Target, the addiction module antidote protein from Sphingomonadales: MSEILEKLLLPLPDIRSLPSVEAKLIIAFRLAVVASQNSYDCLDHLSERLGGRRAATRILILAETIGAAWQEPFQIGRPCSSLTTPDEIWLVAAIRLAAGDNRPGFDSLSHEMLGDCERERIYHDLGNFVAAYSRPRG

Starting binder, a nanobody numbered sequentially along the chain shown: QVQLQESGGGLVQAGGSLRLSCVASGRISSSTIMVWFRQAPGKERKFVAAILGEETYYAESVKGRFTISRDNAKNTVHLQMNSLKPEDTAVYYCHSRDLRTWEDYWGKGTQVTVSS

Every structure and binding effect described here was calculated; none was measured in an experiment.

### Design 1: R100V

Arg100 sits in CDR3 of the binder. In the starting design it forms a salt bridge with the target's Asp87 and lies against the target's Met113. The change puts valine, which is short and uncharged, in its place.

Predicted affinity is far lower, and the starting design remains the running best. The model finds no trustworthy placement for Val100, so its new contacts cannot be read. The likely reason is charge: valine cannot pair with Asp87.

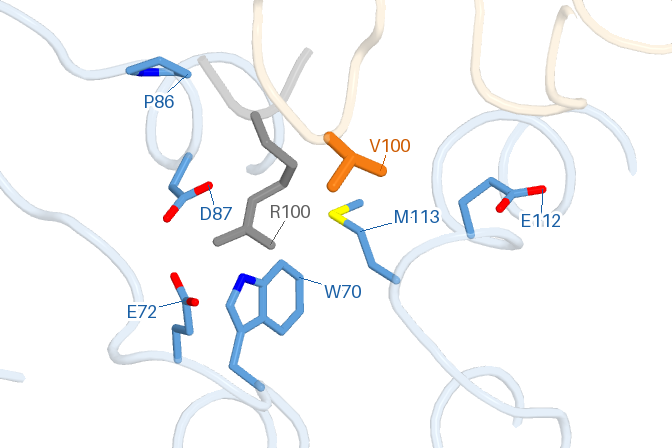
R100V, with the old side chain in gray, the new one in orange and the target's residues, including Asp87 and Met113, in blue. Throughout, dashed lines are the polar contacts of just the one model drawn; the text goes by what most predictions agree on, which may be fewer bonds.

### Design 2: I33L

Ile33, in CDR1, rests on the target's Leu8 and Leu9, part of a greasy stretch near the start of the target chain. Leucine has the same number of carbons as isoleucine but branches at a different point.

This design ranks lower than the running best in the predictions, so Ile33 stays. Where Leu33 would settle is uncertain. Since both side chains are hydrophobic, the difference may lie in shape, though no reliable contacts are available to confirm it.

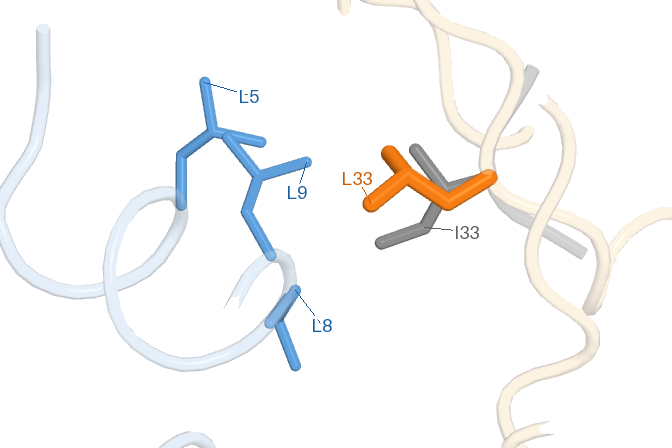
I33L beside the target's Leu5, Leu8 and Leu9.

### Design 3: R100Q

This design returns to Arg100, the CDR3 residue that bridges to the target's Asp87 and touches Met113. Glutamine is long and polar, and can still form hydrogen bonds, but it carries no charge.

Computed binding goes down by a large margin, and Arg100 is kept. The pose of Gln100 is too uncertain to interpret. The result fits the idea that Asp87 calls for a positive charge, which polarity alone does not supply.

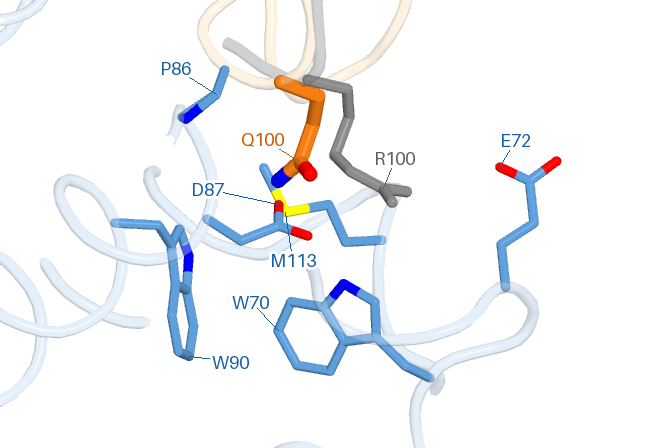
R100Q, laid onto the earlier design's pose, near the target's Asp87, Trp70 and Met113.

### Design 4: R97L

Arg97, also in CDR3, plays a different part. Its side chain hydrogen-bonds to the target's backbone at Leu8, Leu9 and Leu10, and it also lies along Leu9. Leucine could still offer a hydrophobic surface to these neighbors.

Predicted binding is much weaker, and the running best is unchanged. No dependable position emerges for Leu97. A plausible reason is that leucine's side chain cannot form hydrogen bonds, leaving those backbone groups without their partner.

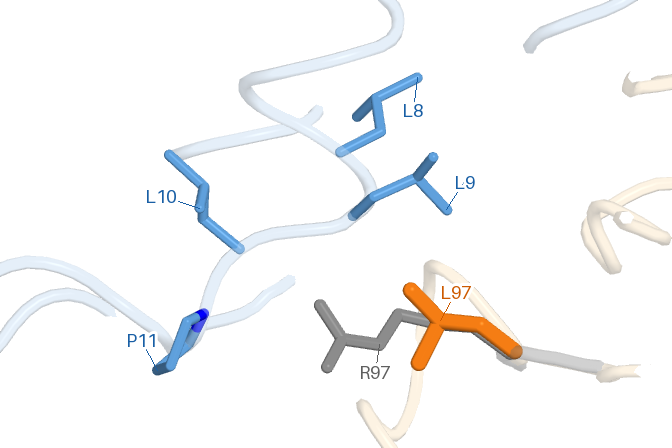
R97L, laid onto the earlier design's pose, beside the target's Leu8, Leu9, Leu10 and Pro11.

### Design 5: R27Q + L52D + E54D + L99N

Here four changes arrive together. Arg27, in CDR1, has no lasting contact with the target. In CDR2, Leu52 lies against the target's Ser108 and Leu109, while its backbone hydrogen-bonds to Ser108; Glu54 has only a slight contact with Ser108. In CDR3, Leu99 rests on the target's Leu8.

The combination ranks far lower in the predictions and is not carried forward. None of the new residues can be placed with confidence. Swapping two leucines for polar or charged residues beside a largely hydrophobic surface is a likely problem, but the group cannot show which change matters most.

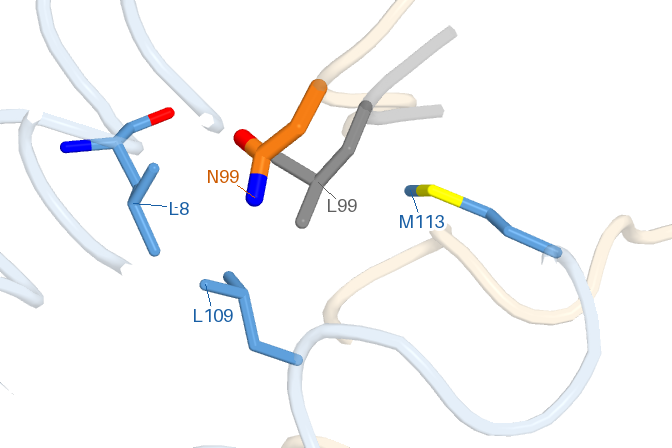
L99N, laid onto the earlier design's pose, near the target's Leu8, Leu109 and Met113.

### Design 6: G53S

Gly53 lies in CDR2 and makes slight contact with the target's Ser108. Serine adds a small polar side chain at this point in the loop.

The change is predicted to diminish binding, and glycine stays. Ser53 grazes both Ser108 and His111 of the target, while the binder's Ser31, in CDR1, loses its contact with Met113. The extra bulk may unsettle the fit nearby, although the contacts make only a modest case for this.

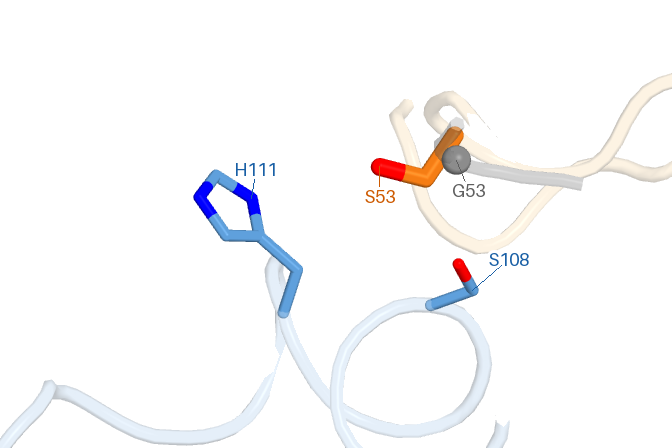
G53S near the target's Ser108 and His111.

### Design 7: V35R

Val35, in CDR1, is a compact hydrophobic residue resting on the target's Leu9. Arginine is much longer and positively charged.

Computed binding falls sharply, so the running best keeps Val35. The model gives no clear placement for Arg35. Its size and charge are both poor matches for a spot where a small hydrophobic side chain meets a leucine, which probably accounts for the drop.

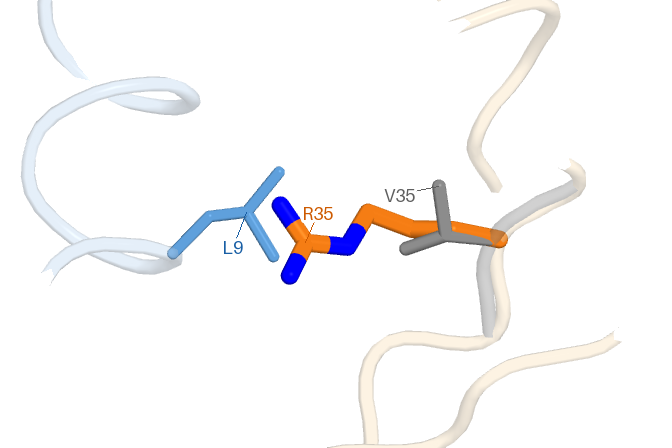
V35R, laid onto the earlier design's pose, beside the target's Leu9.

### Design 8: I33K

Position 33 of CDR1 comes up again. Ile33 still covers the target's Leu8 and Leu9, and this time the replacement is lysine, a long side chain ending in a positive charge.

Predicted affinity is far lower than that of the running best, which stands. Lys33 has no reliably modelled contacts. The likely explanation is that a charged group is costly to bury among leucines that offer it no opposite charge.

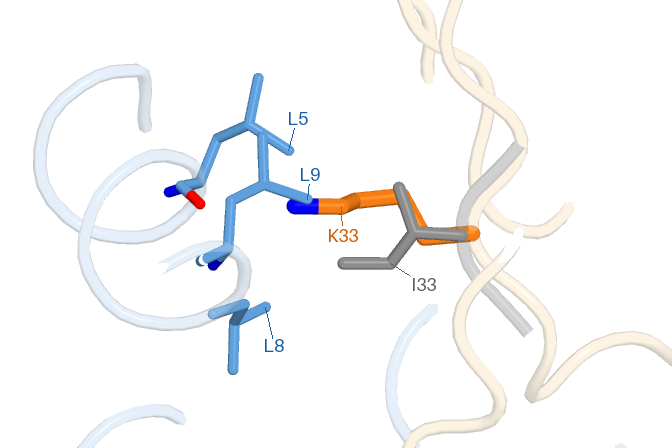
I33K, laid onto the earlier design's pose, near the target's Leu5, Leu8 and Leu9.

### Design 9: G53S + E54D + E55R + L99Q

Three of these changes fall in CDR2. Gly53 and Glu54 each touch the target's Ser108 lightly, while Glu55 lies against Pro104, Gly105 and Ser108. The fourth is in CDR3, where Leu99 meets the target's Leu8.

The set ranks far lower in the predictions, and none of it is kept. The new side chains have no dependable placement. G53S was already unfavorable by itself, and glutamine is a polar substitute for Leu99's hydrophobic contact, but the separate contributions cannot be untangled.

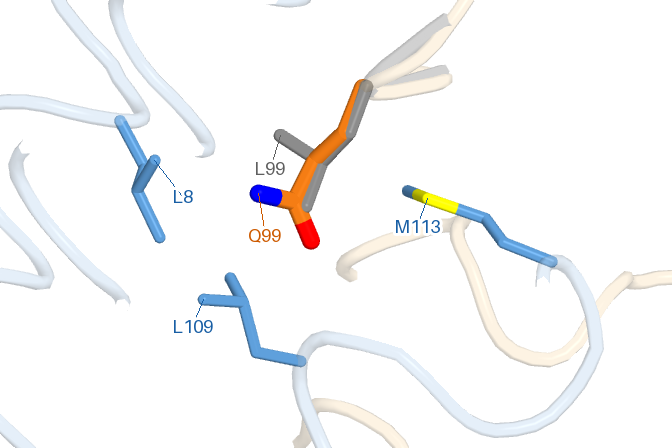
L99Q, laid onto the earlier design's pose, near the target's Leu8, Leu109 and Met113.

### Design 10: L99F

This change takes Leu99 alone. In CDR3 of the running best, it rests on the target's Leu8. Phenylalanine keeps the hydrophobic character but brings a larger, flat aromatic ring.

Predicted binding is much weaker, and Leu99 remains. The modelled position of Phe99 is not reliable enough to describe. Because phenylalanine is also hydrophobic, size is the more likely difficulty: the space beside Leu8 may not suit a ring.

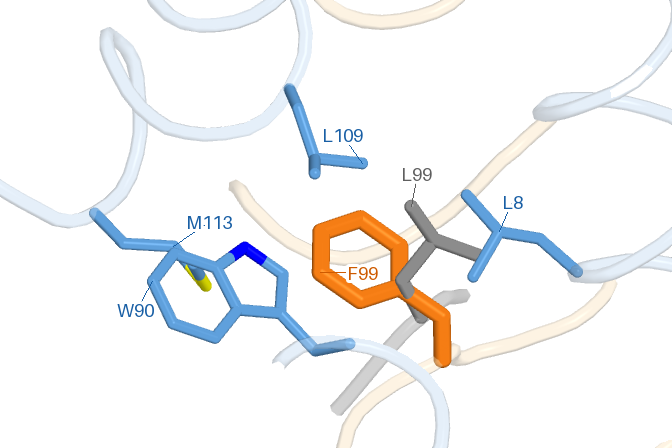
L99F near the target's Leu8, Trp90, Leu109 and Met113.

### Design 11: E55M

Glu55, in CDR2, lies against the target's Pro104, Gly105 and Ser108 without forming a salt bridge. Methionine has a similar reach but is uncharged and hydrophobic.

Predicted affinity is higher, and E55M becomes part of the new running best. Met55 keeps Gly105 and Ser108, leaves Pro104, and adds the target's Met1 and Leu5. Elsewhere, the binder's Tyr57 reaches Ser2, Leu99 reaches Met113, and Arg100 hydrogen-bonds to the backbone of Pro73, while Leu52's backbone loses its bond to Ser108. A hydrophobic side chain probably suits Met1 and Leu5 better than a charged one.

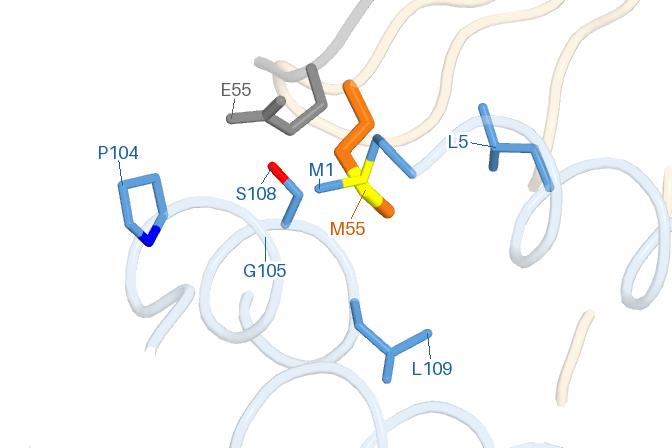
E55M with the target's Met1, Leu5, Pro104, Gly105 and Ser108.

### Design 12: Y57G

In the running best, Tyr57 of CDR2 lies against the target's Ser2, Leu5 and Glu6, and hydrogen-bonds to Glu6. Glycine removes the whole side chain.

Computed binding goes up, and Y57G joins E55M in the running best. Gly57 itself only grazes Met1, Ser2 and Leu5. Other parts of the binder gain: Ser29 meets Glu112, Ser30 hydrogen-bonds to His111, and Arg100 reaches Trp70, though Trp102 leaves Pro11. Losing the bulky ring may let the binder settle differently, but the local contacts alone do not explain the gain.

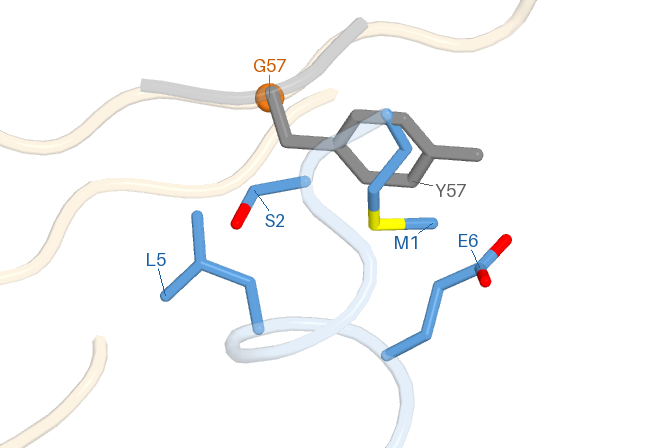
Y57G near the target's Met1, Ser2, Leu5 and Glu6.

### Design 13: I33V

Ile33, in CDR1, still covers the target's Leu8 and Leu9. Valine is one carbon smaller and, like isoleucine, branches close to the backbone.

Predicted binding is about the same, so the running best is left as it is. Val33 keeps Leu9 but not Leu8, and the newer contacts of Ser29 with Glu112, Ser30 with His111 and Arg100 with Trp70 disappear. That the ranking barely moves suggests that valine's similar shape and hydrophobicity serve nearly as well here.

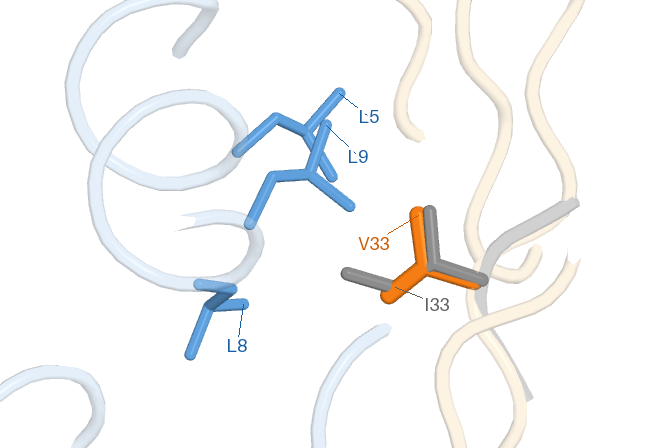
I33V beside the target's Leu5, Leu8 and Leu9.

### Design 14: R100L

By now Arg100 is more deeply engaged. It keeps its salt bridge with the target's Asp87, lies against Trp70 and Met113, and hydrogen-bonds to the backbone of Pro73. Leucine is hydrophobic and uncharged.

The design ranks far lower in the predictions, and Arg100 stays. Leu100 holds no lasting contact with the target, and the binder's Ser31 and Leu99 both lose Met113. Despite the hydrophobic neighbors, the missing charge again seems the simplest explanation.

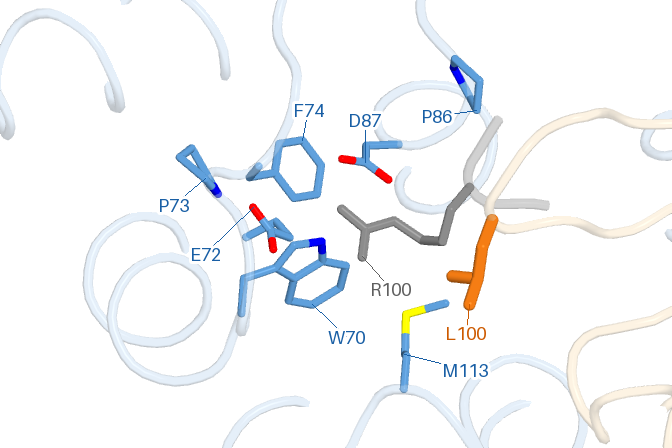
R100L near the target's Trp70, Pro73, Asp87 and Met113.

### Design 15: S30Q + G57K + L99I + R100S

Ser30, in CDR1, hydrogen-bonds to the target's His111. Gly57, in CDR2, grazes Met1, Ser2 and Leu5. In CDR3, Leu99 rests on Leu8 and Met113, while Arg100 has its salt bridge to Asp87 and its contacts around Trp70 and Pro73. All four residues change at once.

Predicted affinity is far lower, and the running best is retained. Lys57 gains a salt bridge with the target's Glu6, Gln30 touches Glu112, and Ile99 keeps Leu99's neighbors, yet Ser100 merely brushes Pro86. The loss of Arg100's charge is a likely contributor, though the group does not isolate it.

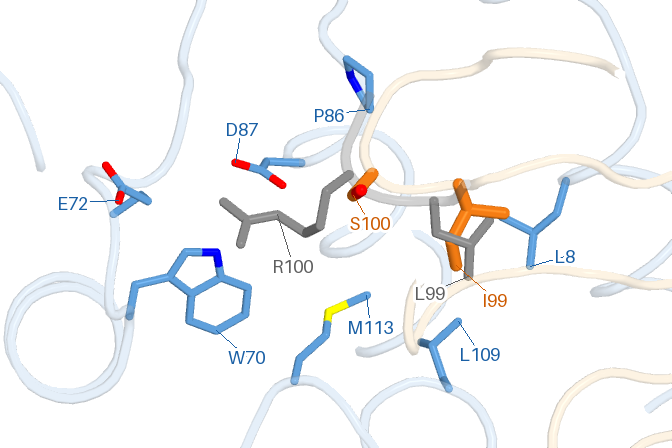
R100S and L99I near the target's Leu8, Trp70, Asp87 and Met113.

### Design 16: M55Q

Met55, in CDR2 of the running best, covers the target's Ile4, Leu5, Gly105 and Ser108. Glutamine is similar in length but polar.

Computed binding goes down by a wide margin, so methionine is kept. Gln55 still meets Gly105 and Ser108 and touches Met1, but loses Ile4 and Leu5. The binder's Leu99 also leaves Met113, and Arg100 leaves Trp70. A polar side chain is probably a poorer partner for the hydrophobic residues at this spot.

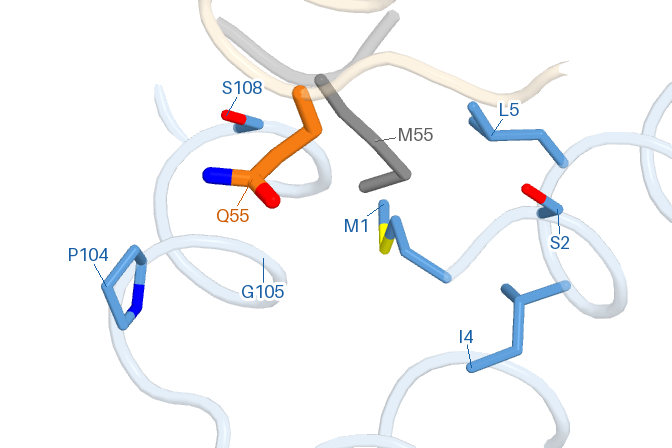
M55Q with the target's Met1, Ile4, Leu5, Gly105 and Ser108.

### Design 17: T32N + I33V + M55Q + G57Y

Thr32, in CDR1, has no lasting contact with the target, while its neighbor Ile33 covers Leu8 and Leu9. In CDR2, Met55 lies on Ile4, Leu5, Gly105 and Ser108, and Gly57 grazes Met1, Ser2 and Leu5. This design alters all four, returning tyrosine to position 57.

It ranks lower than the running best in the predictions and is set aside. Tyr57 regains Ser2 and Leu5, and Gln55 touches Pro104 while its backbone hydrogen-bonds to Ser108, but Ile4 and Leu5 are again lost from position 55. That loss may weigh on the result, as it may with M55Q alone; the other changes cannot be judged separately.

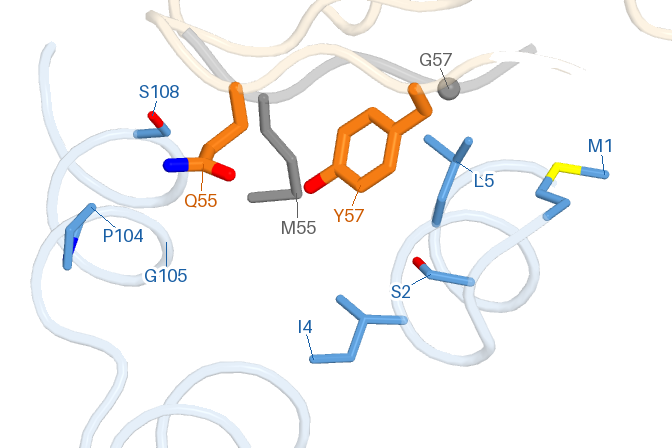
M55Q and G57Y with the target's Met1, Ser2, Ile4, Leu5 and Ser108.

### Design 18: S31A + T32N + I33V + D98E

Three of these changes are neighbors in CDR1: Ser31 touches the target's Met113, Thr32 has no lasting contact, and Ile33 covers Leu8 and Leu9. The fourth, Asp98 in CDR3, also lacks a lasting contact, and glutamate keeps its negative charge.

The combination is predicted to boost binding, and all four changes enter the running best. Ala31 meets Glu112 as well as Met113, Val33 keeps both leucines, and Arg100 gains a hydrogen bond to the backbone of Glu72. Some contacts made by Ser29, Ser30 and Arg97 are lost. Alanine's less polar surface may suit Met113, but the contacts do not settle which change helps.

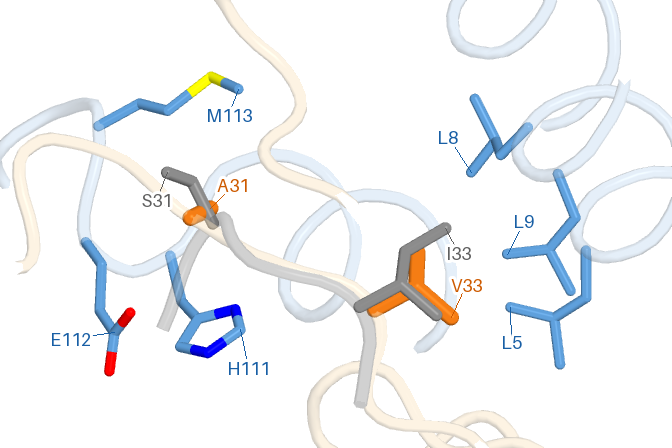
I33V and S31A near the target's Leu8, Leu9, Glu112 and Met113.

### The overall best

The last design is the best overall. It carries E55M, Y57G, S31A, T32N, I33V and D98E, and its predicted affinity is far higher than that of the starting design.

Final binder: QVQLQESGGGLVQAGGSLRLSCVASGRISSANVMVWFRQAPGKERKFVAAILGEMTGYAESVKGRFTISRDNAKNTVHLQMNSLKPEDTAVYYCHSRELRTWEDYWGKGTQVTVSS

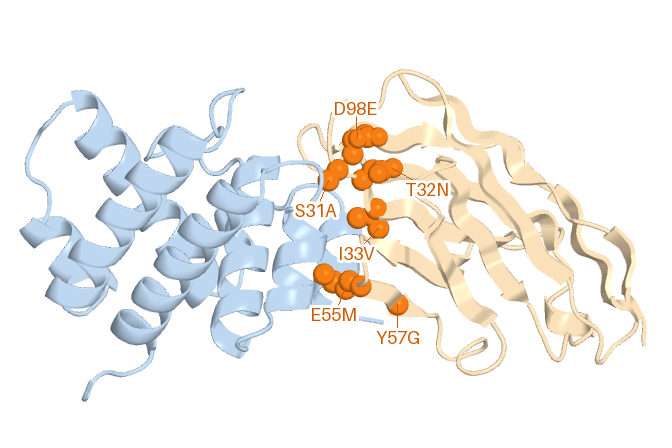
The whole final complex, with the target in pale blue, the binder in pale orange and the side chains that differ from the start as orange spheres.

### What this target wants from a binder

The predictions favor a binder that covers the target's hydrophobic stretch around Leu5, Leu8 and Leu9 and places positive charge precisely at its edge. Position 100 is the clearest case: arginine pairs with Asp87, and valine, glutamine and leucine each cost a great deal. Arg97 also appears important, with its side chain bonding to the backbone of the leucine stretch; leucine is a poor substitute there.

Between these arginines, position 99 favors leucine. Phenylalanine alone is far worse, while asparagine, glutamine and isoleucine were tried only within losing groups. Position 33 accepts isoleucine or valine, but leucine is less favorable and lysine much less so. Position 35 favors valine over arginine. Trp102 touches Leu8, Pro11, Leu12, Pro86 and Ile89 in the final model, but no change tests it.

In CDR2, position 55 favors methionine over both glutamate and glutamine, in keeping with its hydrophobic neighbors. Glycine is preferred to tyrosine at position 57 and to serine at position 53, so added bulk in this loop deserves caution. The benefit of the final group, S31A, T32N, I33V and D98E, belongs to the combination: I33V alone changes little, and the other three were not tested singly.

What to avoid, on these predictions, is charge or polarity facing the leucines, loss of either CDR3 arginine, and the assumption that more local contact always means stronger binding. Y57G gives up contacts of its own and still ranks higher.